Designing a nanobody against a CopG domain protein

The target is a ribbon-helix-helix CopG domain-containing protein from Nitrososphaerota, possibly one domain of it. The binding site spans strands and loops where hydrophobic side chains lie among charged ones.

Target sequence: MDEEPKRMLVKLKLPRKLVNRLDRIARERGIRRSRLIASLLADWVEYYVEDRFEPFSMRLDRVGVIDKLLGEIVVVRMIRGEPYCDYCKSFICGHARYVKKLYSRKKRKILMDEADLGDDSG

Starting nanobody, 118 residues: EVQLVESGGGLVQPGGSLTLSCAASGFTFGNYFDAWYRQAPGKKRELVAAIDSNGRTAYMDSVKGRFTISRDNAKNSVYLQMNSLRAEDTAVYYCARFEFDPVYKPSWGQGTLVTVSS

Modelled complex:
Amino acid sequence: MDEEPKRMLVKLKLPRKLVNRLDRIARERGIRRSRLIASLLADWVEYYVEDRFEPFSMRLDRVGVIDKLLGEIVVVRMIRGEPYCDYCKSFICGHARYVKKLYSRKKRKILMDEADLGDDSG
Amino acid sequence: EVQLVESGGGLVQPGGSLTLSCAASGFTFGNYFDAWYRQAPGKKRELVAAIDSNGRTAYMDSVKGRFTISRDNAKNSVYLQMNSLRAEDTAVYYCARFEFDPVYKPSWGQGTLVTVSS
């Protein structure tokens, strides 16, 4: 079972004017065009991920994650402090990475889910 | 083993309303949440709305503001109130229960057909 991160070769046909502008920007930043493109896509996925995922039924050690792109709810459990996605069977999928960020914020605000459930105490 | 039975589907005109029901029977040990999914012809099944044991709800953007999921714990039942129905809401609607503890284990109903057509 191979869970190691991999890089994949992806070939794209892009408009020439766009490529020329990307080349100029890459030179200004001192990086290769391929790294610029990868960085921009990673930034866009980060924004999309925040719009793609929504926490649901969050507990101290587990959370349901709504995946708006897949149209699914997946369960992510914290195992020894690391998120594990029951749907993907993985610690390193998009759902797990999202929950890792979510629980980092929850550490600073410890009462997120259980304080919301403090309804009986009024 | 939990069993889920959907009802309330039918033919309705655009702009109309319909209430789906999901009766759960059998035993669920731990925490769970319930959801409505739908599957239109030729498309993959997709989430519509979800509700957890504390009554917290979530909706897909396509139905937000038009659909309301609710639960009656005494009747072990989940409902989907659908208002302002559109042709794209035509689908088989499925009720699902996701057991949250200790093992992820979704249970599915057999579905109820909703057709929105003039």
């Amino acid at each position: 079972m191979d869970e190691e991160p991999k890089r994949m070769l992806v070939k794209l046909k892009l408009p020439r004017k766009l490529v020329n502008r990307l080349d100029r920007i890459a030179r200004e930043r001192g990086i290769r065009r391929s790294r610029l493109i990868a960085s921009l896509l990673a930034d866009w996925v980060e924004y999309y991920v925040e719009d793609r995922f929504e926490p649901f039924s969050m507990r101290l050690d587990r959370v349901g994650v709504i995946d708006k792109l897949l149209g699914e709810i997946v369960v992510v459990r914290m195992i020894r402090g690391e998120p594990y996605c029951d749907y993907c069977k993985s610690f390193i999928c998009g759902h797990a990475r999202y929950v890792k960020k979510l629980y980092s914020r929850k550490k600073r605000k410890i009462l997120m889910d259980e304080a919301d459930l403090g309804d009986d105490s009024g | 083993e939990v069993q889920l039975v959907e009802s309330g589907g039918g033919l309705v005109q655009p702009g109309g309303s319909l209430t789906l029901s999901c009766a759960a029977s059998g035993f669920t040990f731990g925490n769970y949440f319930d959801a409505w999914y739908r599957q239109a012809p030729g498309k993959k099944r997709e989430l519509v709305a979800a509700i957890d044991s504390n009554g917290r709800t979530a909706y897909m953007d396509s139905v937000k503001g038009r659909f309301t999921i609710s639960r009656d714990n005494a009747k072990n039942s989940v409902y989907l109130q659908m208002n302002s129905l559109r042709a794209e809401d035509t689908a088989v609607y499925y009720c699902a229960r996701f057991e949250f503890d200790p093992v992820y284990k979704p249970s599915w109903g057999q579905g109820t057909l909703v057709t929105v057509s003039s």

Structures and outcomes here are all computed, and nothing is measured in a laboratory. Numbering runs sequentially along each chain, not by an antibody scheme.

At the start, the binder's three CDR loops cover target Phe56, Ile73 and Val75 and reach Ser57, Arg62 and Asp86. Its framework meets the target from Ile66 to Ile73. Each design is made from the running best, and its replacements carry forward only if it takes over that role.

1. How does serine 53 to asparagine, in the binder's CDR2, compare with the starting design? It probably performs about as well. Neither side chain holds a lasting contact with the target, so this exchange of small polar groups seems to matter little. The start remains the running best.

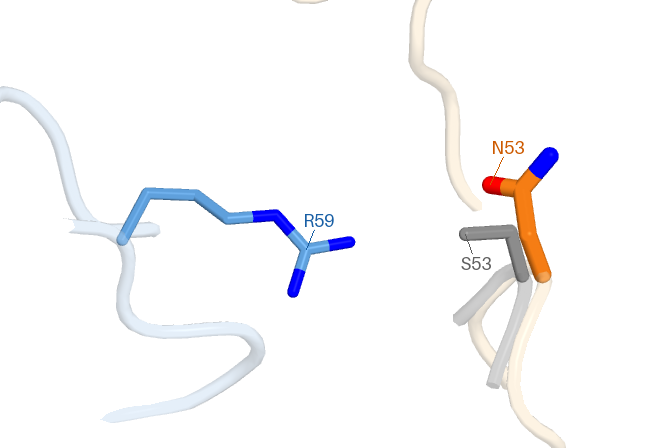
Serine 53 to asparagine near target Arg59, with the old side chain gray, the new one orange and the target blue. Dashes in these pictures mark polar contacts in a single prediction; the discussion ignores those that don't recur across predictions.

2. With asparagine 31 to glutamate, aspartate 52 to phenylalanine, asparagine 54 to glutamine and aspartate 101 to glutamate, is the binder more or less sticky? Far less sticky, by prediction, and it cannot be placed reliably. Binder Asp52 had hydrogen-bonded to target Ser57, and Asp101 had paired with target Arg62. Phenylalanine cannot supply that hydrogen bond, though any of the four replacements could contribute.

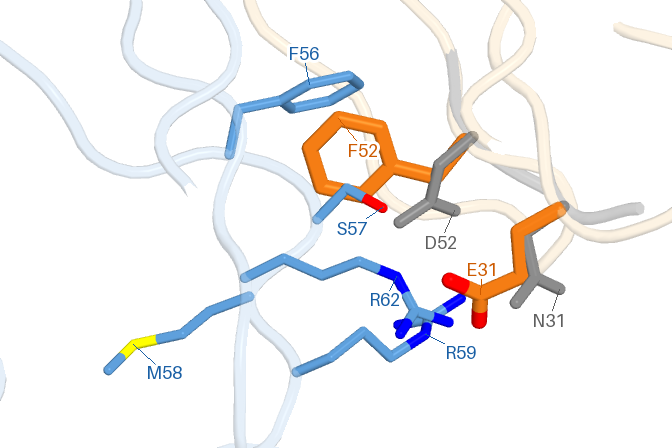
Aspartate 52 to phenylalanine and asparagine 31 to glutamate, laid onto the earlier pose near target Ser57, Arg59 and Arg62.

3. Does combining phenylalanine 33 to isoleucine, arginine 56 to tryptophan, threonine 57 to phenylalanine and tyrosine 104 to arginine strengthen, weaken or preserve binding? It weakens it greatly, by this estimate, and no dependable arrangement emerges. Binder Phe33 and Tyr104 had both rested against target Val75, so losing their rings is one plausible cause.

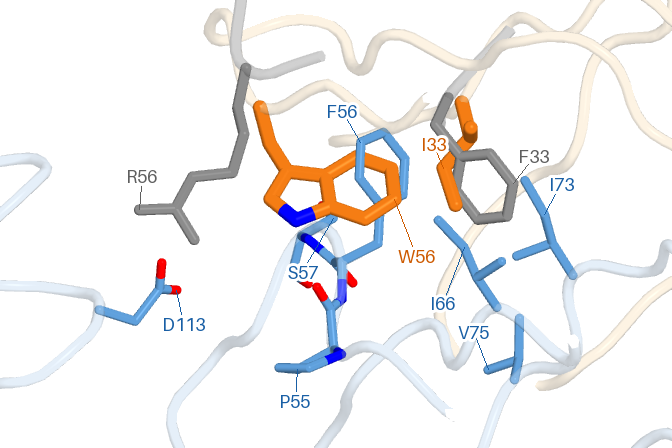
Phenylalanine 33 to isoleucine and arginine 56 to tryptophan, laid onto the earlier pose near target Phe56, Ile73 and Val75.

4. How does the binder fare with asparagine 31 to aspartate, arginine 56 to glutamate, phenylalanine 98 to tyrosine and tyrosine 104 to phenylalanine? It probably outperforms the running best, and all four carry forward. In CDR1, Asp31 forms salt bridges with target Arg59 and Arg62, where asparagine only grazed Arg59. In CDR2, Glu56 lies against target Phe56 and hydrogen-bonds to the Ser57 backbone, while binder Asp52 gains a bridge to Arg59. The two CDR3 rings change their contacts little. A more acidic surface appears to suit the target's arginines.

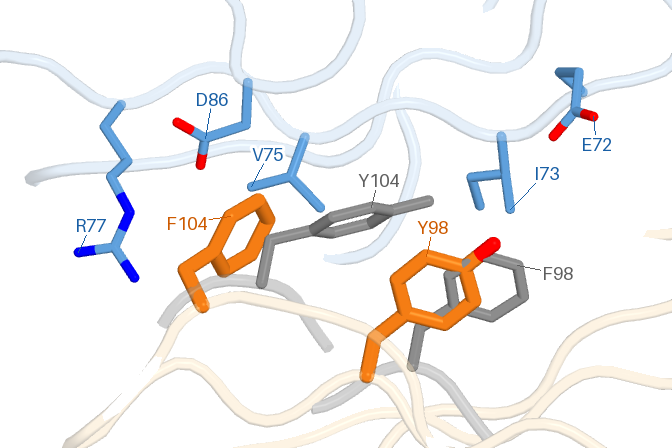
Tyrosine 104 to phenylalanine and phenylalanine 98 to tyrosine near target Ile73, Val75 and Asp86.

5. Is the binder more or less sticky with phenylalanine 33 to tyrosine, isoleucine 51 to tyrosine, aspartate 52 to isoleucine and glutamate 56 to tryptophan? It is predicted to be much less sticky, with no trustworthy placement. The design removes two acids that bonded to target Ser57 and adds a hydroxyl to a ring facing hydrophobic residues. Their separate costs are unknown.

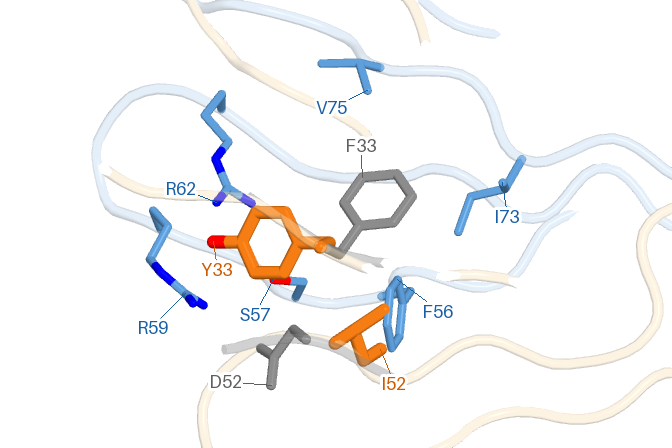
Aspartate 52 to isoleucine and phenylalanine 33 to tyrosine, laid onto the earlier pose near target Phe56, Ser57 and Ile73.

6. What comes of aspartate 31 to leucine, phenylalanine 33 to tryptophan, tyrosine 98 to phenylalanine and phenylalanine 104 to tyrosine? The design probably matches the running best, which stays. Leu31 touches target Arg59 and Arg62 without salt bridges, while Trp33 covers more of the target and hydrogen-bonds to its Ser57. The larger ring may offset the lost charge pairs.

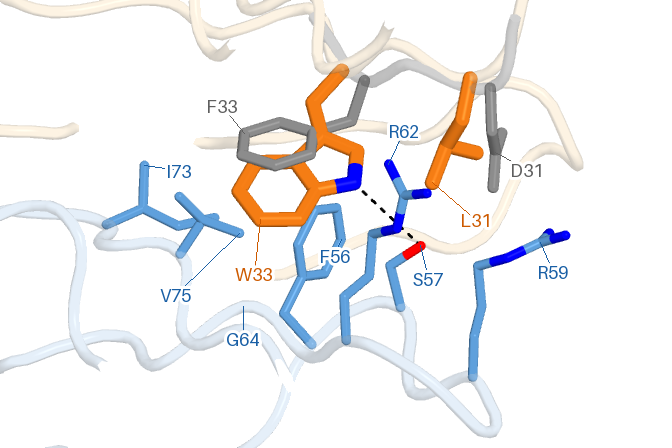
Phenylalanine 33 to tryptophan and aspartate 31 to leucine near target Phe56, Ser57, Arg59 and Arg62.

7. Does aspartate 52 to lysine strengthen, weaken or preserve binding? It weakens it, by this estimate. Lysine finds a hydrogen bond to the backbone of target Phe56, but the bridge to Arg59 disappears, as do binder Glu56's contacts. A positive charge probably sits poorly near that arginine.

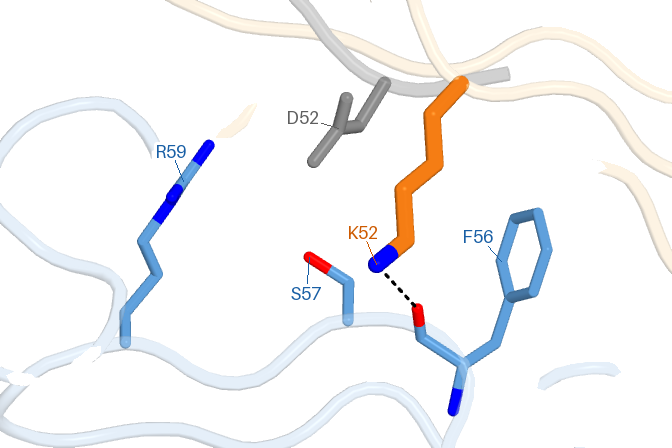
Aspartate 52 to lysine near target Phe56, Ser57 and Arg59.

8. How does phenylalanine 33 to arginine compare with the running best? It probably falls far short, and the binder finds no convincing position. The ring had nestled against target Phe56, Ile73 and Val75. This lone replacement suggests that the hydrophobic patch needs a largely nonpolar partner.

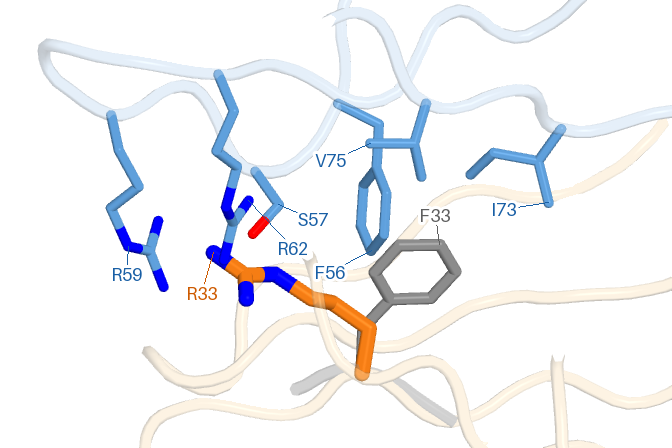
Phenylalanine 33 to arginine, laid onto the earlier pose near target Phe56, Ile73 and Val75.

9. With aspartate 52 to glutamate, does the binder become more or less sticky? Far less sticky, according to the prediction. Glutamate keeps the same contacts with target Phe56, Ser57 and Arg59, but binder Glu56 loses its hold. One extra carbon may displace that neighbor, though the contacts hardly explain so large a drop.

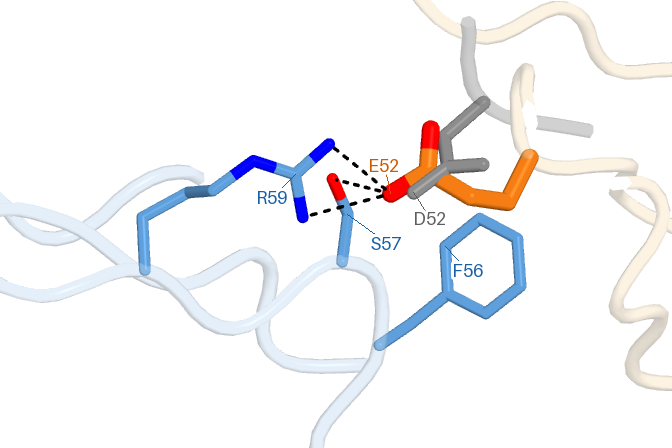
Aspartate 52 to glutamate near target Phe56, Ser57 and Arg59.

10. Is binding strengthened, weakened or preserved by tyrosine 32 to phenylalanine, aspartate 52 to glutamate, glutamate 56 to aspartate and phenylalanine 104 to tryptophan? Weakened, by this estimate. The shorter Asp56 only brushes target Phe56 and lacks the bond to Ser57. Trp104 trades target Asp86 for Arg62, and binder position 32 stays out of contact. Both CDR2 acids keep their charge, so their length may matter too.

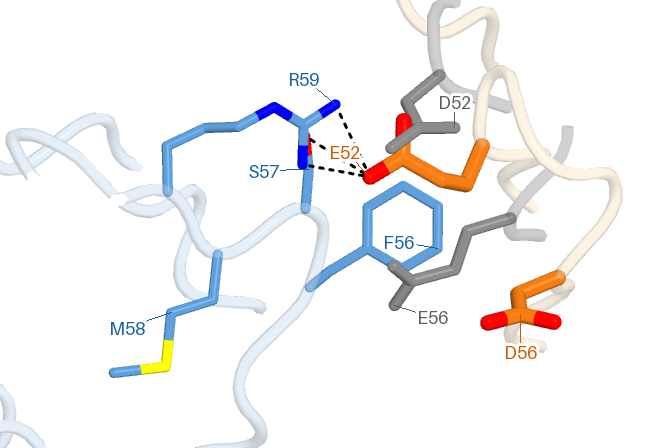
Aspartate 52 to glutamate and glutamate 56 to aspartate near target Phe56, Ser57 and Arg59.

11. How does the binder fare with aspartate 31 to tryptophan, asparagine 54 to valine, phenylalanine 100 to glutamate and phenylalanine 104 to glutamate? It probably underperforms the running best. The binder shifts, and Trp31 exchanges salt bridges for packing and hydrogen bonds. Glu100 pairs with target Arg62, but both CDR3 rings are gone from target Val75. Glu104 also sits beside target Asp86, where the like charges probably repel.

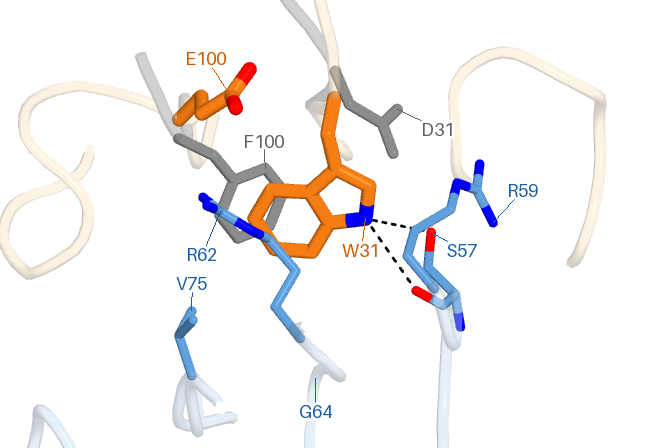
Aspartate 31 to tryptophan and phenylalanine 100 to glutamate near target Arg59, Arg62 and Val75, with the old binder laid onto the new pose.

12. Does aspartate 31 to asparagine make the binder more or less sticky? Much less sticky, as modelled. Asparagine is similar in size but neutral, and it loses the bridges to target Arg59 and Arg62. Because this undoes just one replacement from design 4, it points to Asp31's charge as an important part of that gain.

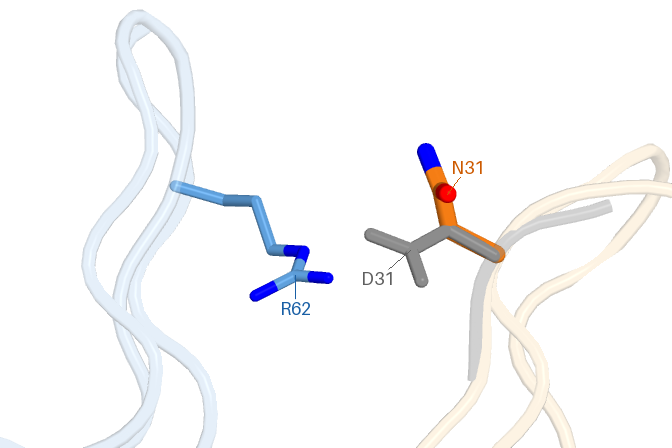
Aspartate 31 to asparagine near target Arg62, with the old binder laid onto the new pose.

13. Does aspartate 31 to serine strengthen, weaken or preserve binding? It weakens it sharply, by this estimate. Serine hydrogen-bonds to target Arg62, but the binder moves and its framework Tyr37 and Lys44 lose their hydrogen bonds. A neutral hydroxyl seems a poor substitute for the salt bridges.

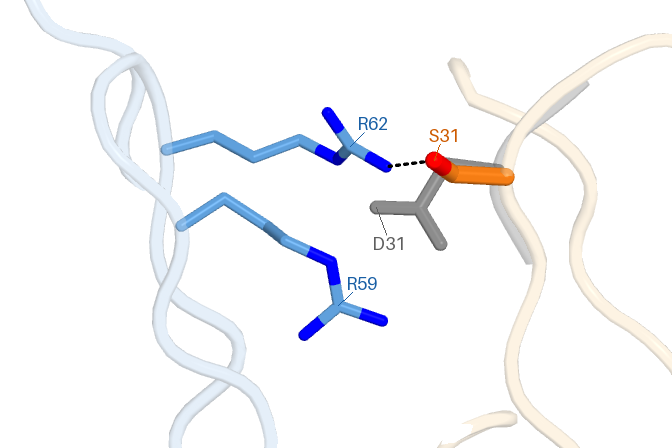
Aspartate 31 to serine near target Arg59 and Arg62, with the old binder laid onto the new pose.

14. What comes of aspartate 31 to alanine, alanine 50 to leucine, aspartate 52 to glutamate and alanine 58 to valine? The design probably trails the running best by a wide margin, and its placement is uncertain. It removes the charge at 31, repeats a replacement that was costly alone, and enlarges two alanines lying against target Phe56. Crowding there is possible but is not tested separately.

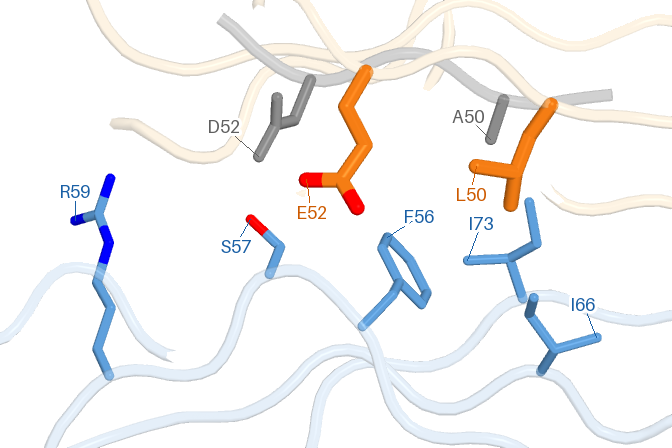
Aspartate 52 to glutamate and alanine 50 to leucine near target Phe56, Arg59 and Ile66.

15. With tyrosine 98 to isoleucine, is the binder more or less sticky? Less sticky, by prediction. This CDR3 tyrosine only skims target Glu72, Ile73 and Val75, and isoleucine keeps no regular contact. Binder Tyr37 also loses its bond to the Ile73 backbone, so a ring at 98 may help support the interface nearby.

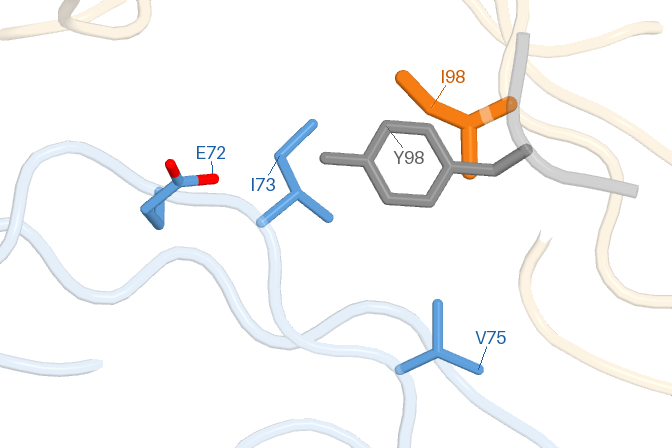
Tyrosine 98 to isoleucine near target Glu72, Ile73 and Val75.

16. Does serine 53 to leucine strengthen, weaken or preserve binding? It strengthens it, by this estimate, and the design becomes the running best. Serine grazed target Arg59, and leucine has no persistent contact, so direct contacts do not explain the gain. Elsewhere, binder Phe100 moves from target Arg62 and Val75 to Arg77, and binder Val103 meets target Asp86, suggesting an indirect effect.

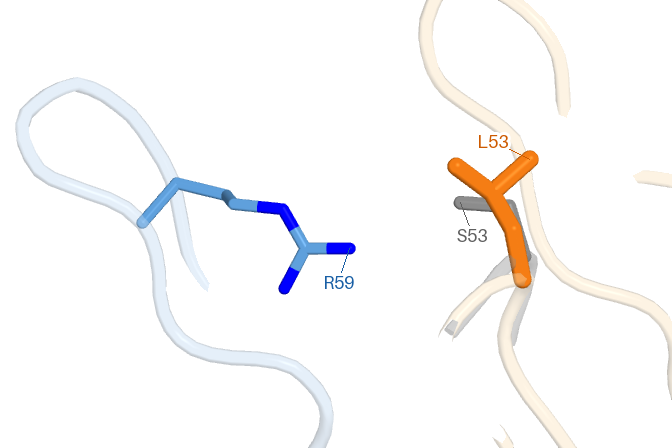
Serine 53 to leucine near target Arg59.

17. How does glutamate 56 to tryptophan compare with the running best, which now carries Leu53? It probably underperforms. Tryptophan spreads over target Pro55, Phe56 and Ser57 but gives up the hydrogen bond to the Ser57 backbone. Binder Tyr37 also loses its bonds to target Glu72 and Ile73. The added packing apparently does not repay these losses.

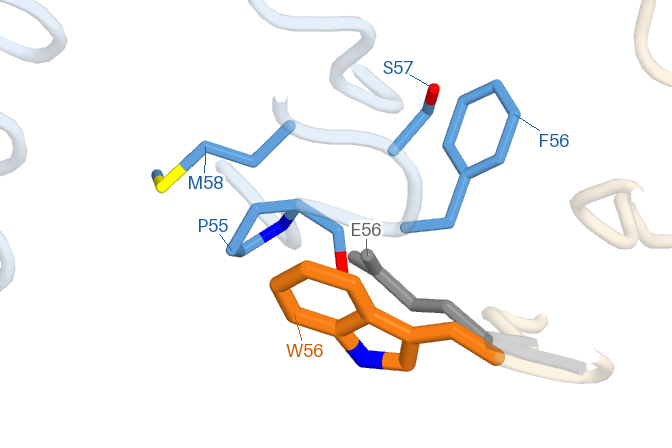
Glutamate 56 to tryptophan near target Pro55, Phe56 and Ser57, with the old binder laid onto the new pose.

The overall best is design 16, which combines asparagine 31 to aspartate, serine 53 to leucine, arginine 56 to glutamate, phenylalanine 98 to tyrosine and tyrosine 104 to phenylalanine. It is predicted to be far better than the start, with moderate confidence in its modelled interface.

Final sequence: EVQLVESGGGLVQPGGSLTLSCAASGFTFGDYFDAWYRQAPGKKRELVAAIDLNGETAYMDSVKGRFTISRDNAKNSVYLQMNSLRAEDTAVYYCARYEFDPVFKPSWGQGTLVTVSS

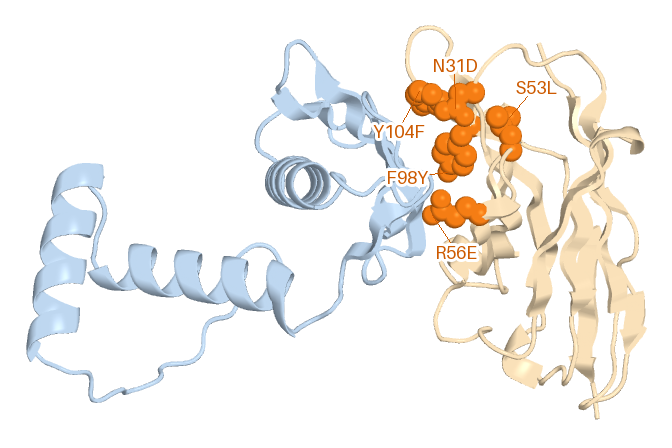
The whole final complex, with the target pale blue, the binder pale orange and side chains that differ from the start as orange spheres.

The predictions favor a binder that meets target Ser57, Arg59 and Arg62 with acids of particular lengths: aspartate at 31 and 52, and glutamate at 56. They also favor an aromatic ring at binder position 33, against target Phe56, Ile73 and Val75. Phenylalanine serves there, and tryptophan appears in the only design that loses Asp31 without falling behind.

Around this center, the favored binder keeps rings at 98, 100 and 104, alanines at 50 and 58, and framework Tyr37 and Leu47 along target Gly71 to Ile73. Leucine at binder position 53 helps for reasons that remain unclear. The predictions argue against simply neutralizing Asp31, lengthening Asp52 or reversing its charge, and placing arginine at 33, tryptophan at 56 or isoleucine at 98.